The target was a helicase ATP-binding domain-containing protein from Betaproteobacteria: MRTQDQLRPWQHKAADILATHDYQLLGAQPGSGKTATTLTAMVRQPRRTLLVAPAIILDSVWPLEAESWNHTQHLSFDLAHRYSGTDRIRLWFDGCADIVTCTPDTLIKFVCEVERRGIVPVHRLVADESQFFKNASATRTLALHVLAEHVPTWLLSGTPTPNGPIDCWSPGRIVSKGGKFWQ

The starting design was this minibinder: RRYSFRILLVIEDDGHSSIFEFDIDDDDDIDEFLEELFDFFREHLPGLTPEEIQEYVDDYRDFLEAMRR

The predicted pose of the binder on its target:
Amino acid sequence: MRTQDQLRPWQHKAADILATHDYQLLGAQPGSGKTATTLTAMVRQPRRTLLVAPAIILDSVWPLEAESWNHTQHLSFDLAHRYSGTDRIRLWFDGCADIVTCTPDTLIKFVCEVERRGIVPVHRLVADESQFFKNASATRTLALHVLAEHVPTWLLSGTPTPNGPIDCWSPGRIVSKGGKFWQ
Amino acid sequence: RRYSFRILLVIEDDGHSSIFEFDIDDDDDIDEFLEELFDFFREHLPGLTPEEIQEYVDDYRDFLEAMRR
């Protein structure tokens, strides 16, 4: 079990900045500690949060990271993305967890239900892997923007550095560079 | 409602990390901001060519334009 003082100095600073501002993007390399930093910010500014990410990230990365730290292990998760229909809607709108989940592709269904009810059941939006929302005309991007007009929104990206996910997900580029650094 | 974004970039340098903050709102010129971001990447990521830096800057353009709609 890790303790909060084991966070790197930048993680403490970024968590404080996240917790004190409403609309932000945090850009950092994969494996740099973005998830722990964001969870720490959630503890420092407690609000019920809709967490939007691919299902594999929701199933393993976020819950396990929260369990790994003494100061974040109390954060509860409703993994609503594992359900459909009325069960998913109940977790979204009637649940009590600190964090309730949604995938990018189902975000439009969350937004439609918000509009049908006239109620926003969360007080913060966190979107992991924000590159999924680059396409301005995609339904998931439009849904994200609708929600961002109503709640504080934190976006996480893994692409702003030379060794970001794009380089990792491009096998031909990795092979051509021979595992050496640029230059 | 008007959007004001804070962009936090973490730069790794030999096991040390630094955080840099940029603010951009609806009234700022995106092209001017991206020129500043280009110069920032050139200064802090010297192992990248100008073409590689432009690829990352283009990702930010696409994102910022999507968020302004």

At the site, the binder's first strand paired with the target's backbone at Tyr23, Leu25 and Gly27. Its second strand lay against the target helix carrying Trp10 and Ile17, while its helices and loops reached Pro160, Pro162, Lys134 and His145. All structures and outcomes here came from prediction rather than measurement, so real binding may differ.

## I7L and V10I

This variant ranked lower than the starting design. In the binder's first strand, Ile7 had touched the target's Leu25, and Val10 its Trp10 and Ala28. Both replacements stayed hydrophobic, yet no reliable pose emerged, hinting that shape mattered here.

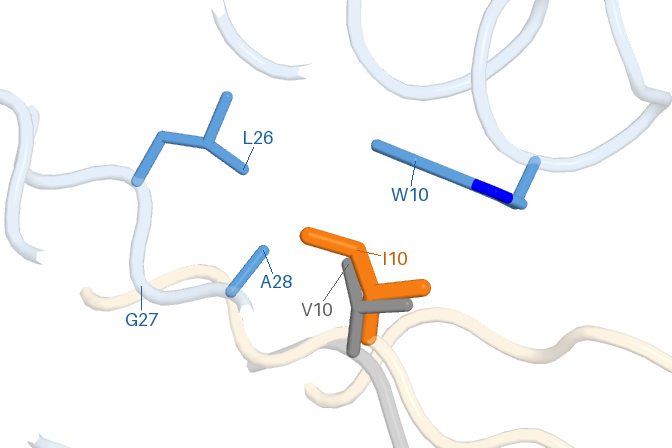
V10I laid onto the earlier pose near Trp10 and Ala28, with the old side chain gray, the new orange and target residues blue. Here and below, any dashes link polar atoms that lie close in one sampled model; the text follows the consensus of the predictions, so the two can differ.

## Y3M and F63V

These mutations left the ranking about level. Met3 took over tyrosine's contact with the target's Tyr23. In the binder's second helix, the smaller Val63 kept the target's Leu25 but lost Leu155, which binder Phe5 picked up, perhaps compensating. The parent sequence stayed.

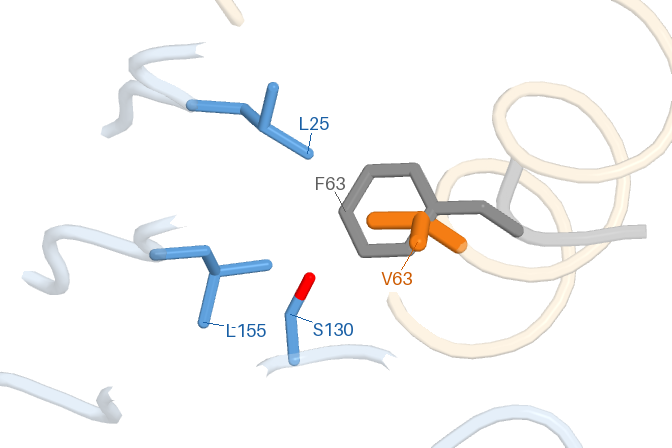
F63V beside target Leu25, Ser130 and Leu155.

## I7K, V10A and Y56F

The calculation disfavored this trio and could not place the binder with confidence. Lys7 put charge where isoleucine had met the target's Leu25, Ala10 offered less surface for its Trp10, and Phe56 removed a hydroxyl near its Pro160. Any could have been responsible.

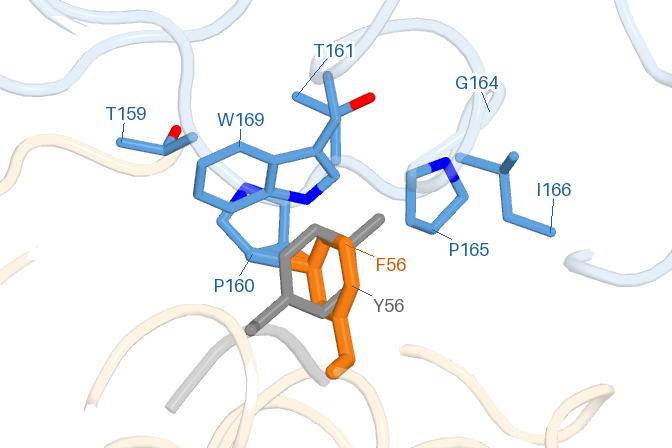
Y56F near target Thr159 and Pro160.

## F5M, S17M and E21D

Predicted binding hardly changed, and the parent sequence was kept. Met5 still lay against the target's Tyr23 and Gln24. In the second strand, Met17 gave up a hydrogen bond to the target's Arg8, and the shorter Asp21 lost the salt bridge to Lys13, suggesting neither link was essential.

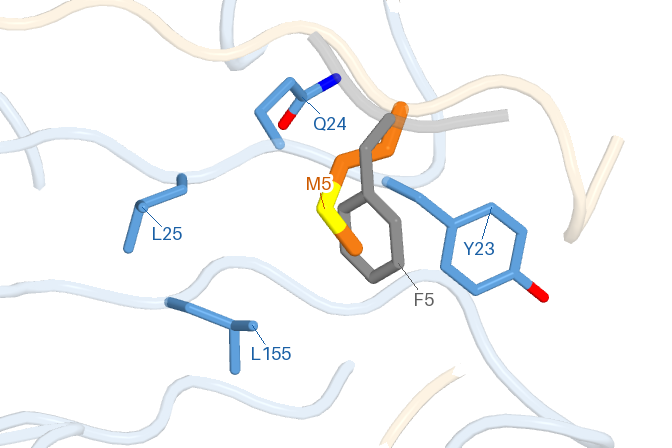
F5M beside target Tyr23 and Gln24.

## L9R and L45V

This pair was expected to hurt. Binder Leu9 had only grazed the target's Gly27, while Leu45, in a loop, had rested on Pro162. With one now charged and the other shortened, the variant had no dependable pose to inspect.

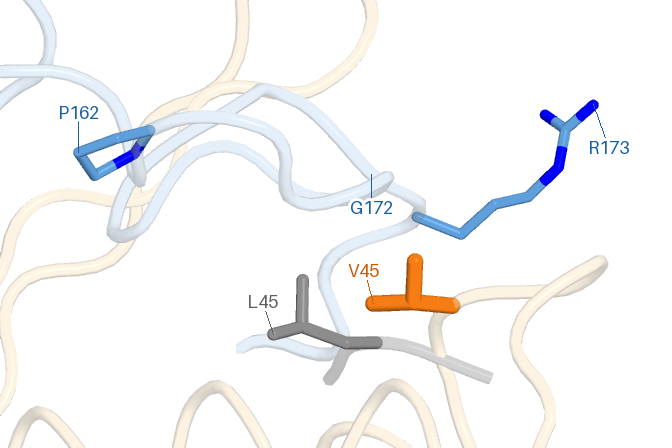
L45V near target Pro162.

## R1Y and E12K

The variant was inferior by the score, and its placement was uncertain. Binder Arg1 had made no lasting contact, but Glu12 had formed a salt bridge with the target's Arg8. Lysine plausibly turned that attraction into repulsion.

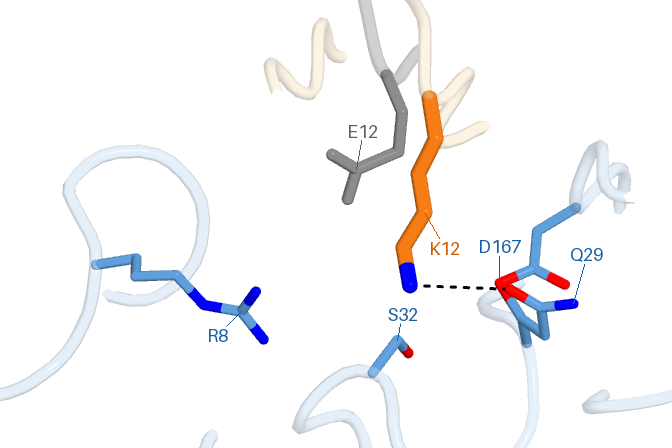
E12K near target Arg8 and Gln29.

## R6N and D62I

Together these were predicted to boost binding, and the variant became the parent sequence. Asn6 kept the strand pairing and traded arginine's hydrogen bond to the target's His21 for bonds to Gln24, a good partner for a short amide. Ile62 settled against the target's Lys134, which aspartate had scarcely reached. The pose also shifted, bringing binder Ile11 onto Pro162, so neither mutation earned sole credit.

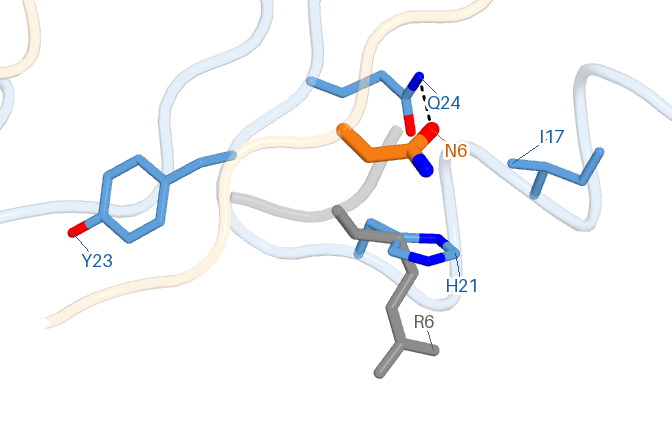
R6N among target His21, Tyr23 and Gln24.

## F5W and F63V

The score was essentially unmoved, so neither mutation was carried forward. The larger Trp5 reached the target's Thr153 and Leu155, while Val63 left Leu25, Ser130 and Leu155 for Phe133. Gains and losses in packing may have cancelled.

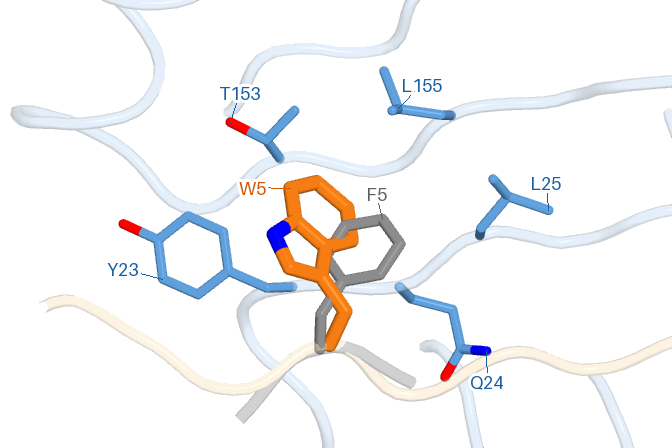
F5W near target Tyr23, Thr153 and Leu155.

## E12N, E21R and G47A

This combination ranked below the parent sequence. Neutral Asn12 lost the salt bridge to the target's Arg8 and hydrogen bonds to Trp10 and Gln29. Arg21 exchanged contacts with the target's Ile17 and Lys180 for a hydrogen bond to His21. In the binder's loop, Ala47 touched the target's Asn163 without glycine's backbone hydrogen bond.

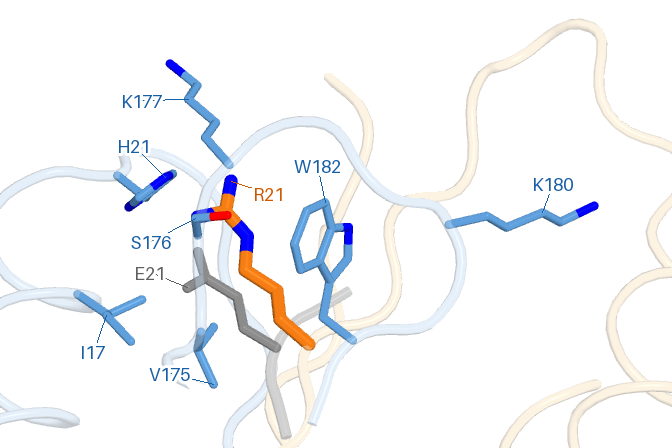
E21R near target Ile17, His21 and Lys180.

## L8N and F63I

These were predicted to diminish binding. Binder Leu8 had nestled among the target's Ala14, Ile17 and Leu26. Asn8 preserved the strand pairing and bonded to Gln24, but of those three it kept only Ile17. Ile63 lost the target's Ser130 and Leu155. Since valine had been tolerated at 63, the polar residue at 8 was the likelier cause.

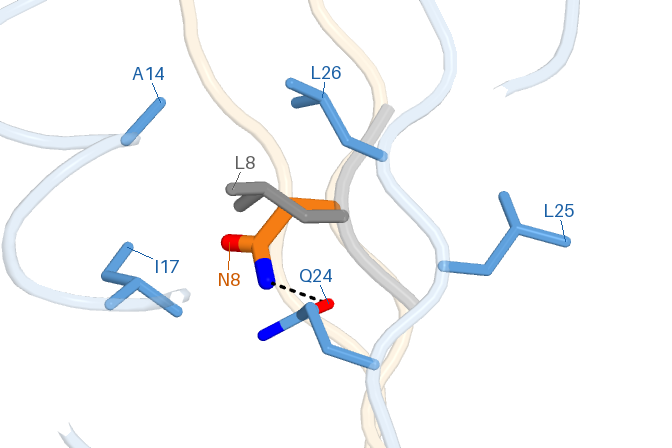
L8N among target Ala14, Ile17 and Leu26.

## I11V and Y56S

The calculation disfavored these smaller side chains. Val11 touched the target's Ile166 instead of Pro162 and Trp169. Ser56 kept Pro160 but lost tyrosine's packing on Gly158 and Thr159 and its hydrogen bond to the latter's backbone. Thinner coverage of this target loop may have been the cost.

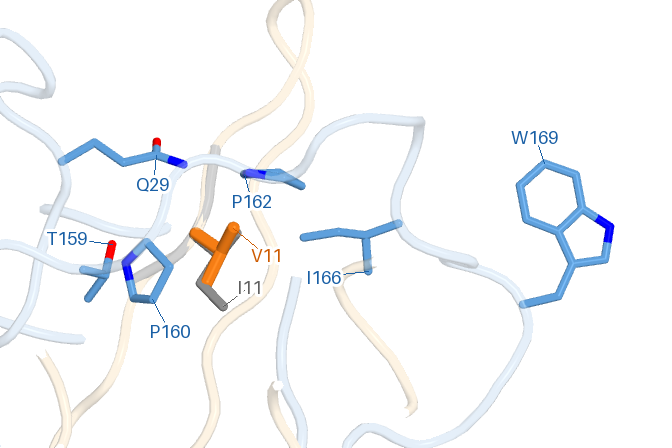
I11V near target Pro162, Ile166 and Trp169.

## I11S, S18D and G47H

This variant ranked lower. Polar Ser11 barely reached the target's Pro162 and Trp169, and charged Asp18 lost serine's packing on Trp169 and Phe181. His47 gained a hydrogen bond to the target's Thr161 backbone, apparently too little in return. The pose shifted too, breaking binder Asn6's pairing with Tyr23.

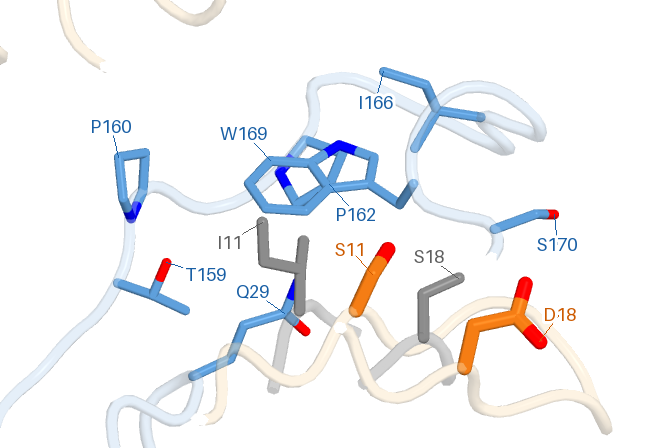
I11S and S18D near target Pro162 and Trp169.

## I7V, E55A and A66F

This set was superior by the score and became the parent sequence. Val7 still touched the target's Leu25, and position 55 made no steady contact either way. Phe66, late in the second helix, kept its backbone hydrogen bond to the target's His145 and added packing on Thr141 and His145. That added surface was a plausible, though unisolated, source of the gain.

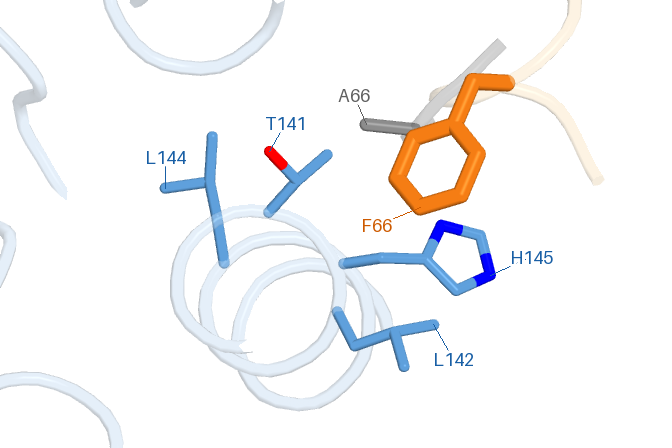
A66F beside target Thr141 and His145.

## N6A, G47Y and D59R

These mutations were expected to hurt badly, and no credible pose was found. Ala6 lacked a side chain able to hydrogen bond with the target's Gln24, and Tyr47 put bulk in place of a flexible glycine. Arg59 reversed a charge that had paired with the target's Lys134.

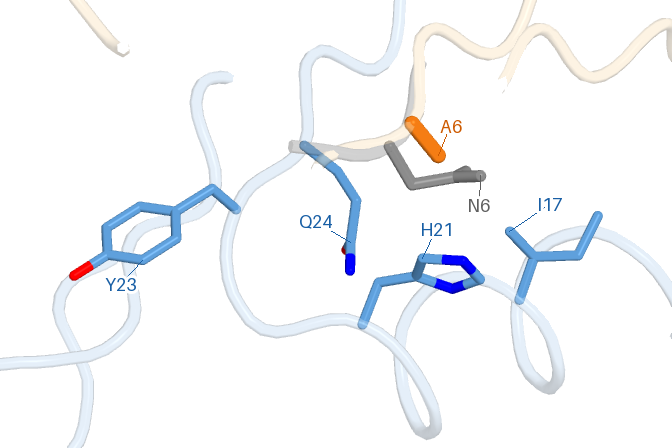
N6A near target His21 and Gln24.

## N6S and E12P

This pair ranked far below the parent sequence. Ser6 retained the strand pairing and bonds to the target's Gln24, but no longer packed against it or His21. Pro12, lacking both charge and a backbone NH, lost the links to the target's Arg8 and Trp10 and merely rested on Gln29. The pose shifted, and the binder's strand lost hold of Thr159.

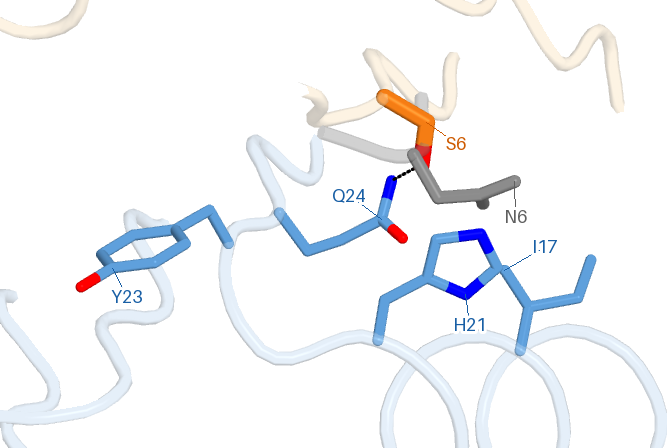
N6S near target His21 and Gln24.

## D13V and Y56E

The calculation strongly favored this variant, and both mutations were kept. Val13 just brushed the target's Pro162, where aspartate had made no steady contact. Glu56 lay against Pro162, whereas tyrosine had lain against Pro160. These modest contacts did not explain the gain, which may instead have come from the binder adopting a different pose.

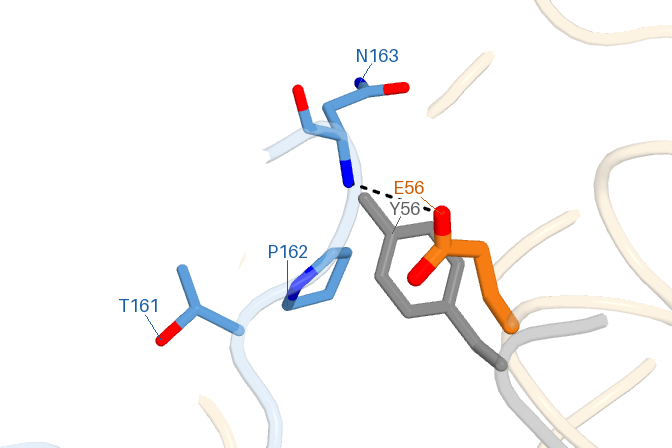
Y56E near target Thr161, Pro162 and Asn163, with the old binder laid onto the new pose.

## The resulting design

That variant was the best overall and ranked far above the start: RRYSFNVLLVIEVDGHSSIFEFDIDDDDDIDEFLEELFDFFREHLPGLTPEEIQAEVDDYRIFLEFMRR

It carried R6N, I7V, D13V, E55A, Y56E, D62I and A66F. In its confidently predicted interface, the strand pairing survived while the second helix found new partners. Binder Asp59 now formed a salt bridge with the target's Arg173, though close to the like-charged Asp167. Phe63 covered the target's Thr159, Pro160 and Trp169, and Phe66 lay against Gln131, Lys134 and Asn135.

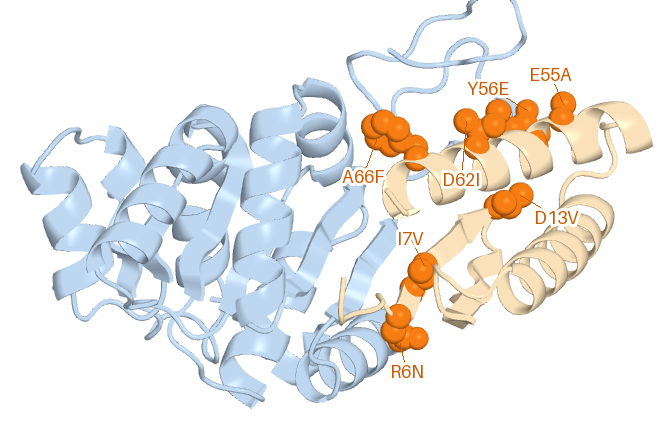
The final complex, with the target pale blue, the binder pale orange and side chains changed from the start as orange spheres.

## What the target wanted

The predictions favored a binder strand paired with the target's Tyr23, Leu25 and Gly27. Along it, they favored Asn6 for the target's Gln24, hydrophobic Leu8 for Ile17 and Leu26, valines at 7 and 10 for Leu25 and Trp10, and acidic Glu12 for Arg8. In the second helix, the preferred design had Glu56 by the target's Pro162, acidic Asp59 and aromatic Phe66. Binder positions 3, 5 and 63 tolerated some other hydrophobic residues.

The calculation disfavored variants that removed the acid at 12, made 8 polar, shrank Asn6 or Ile11, replaced Gly47, or put positive charge at 7, 9 or 59. Because mutations always came in groups, each of these preferences remained an inference.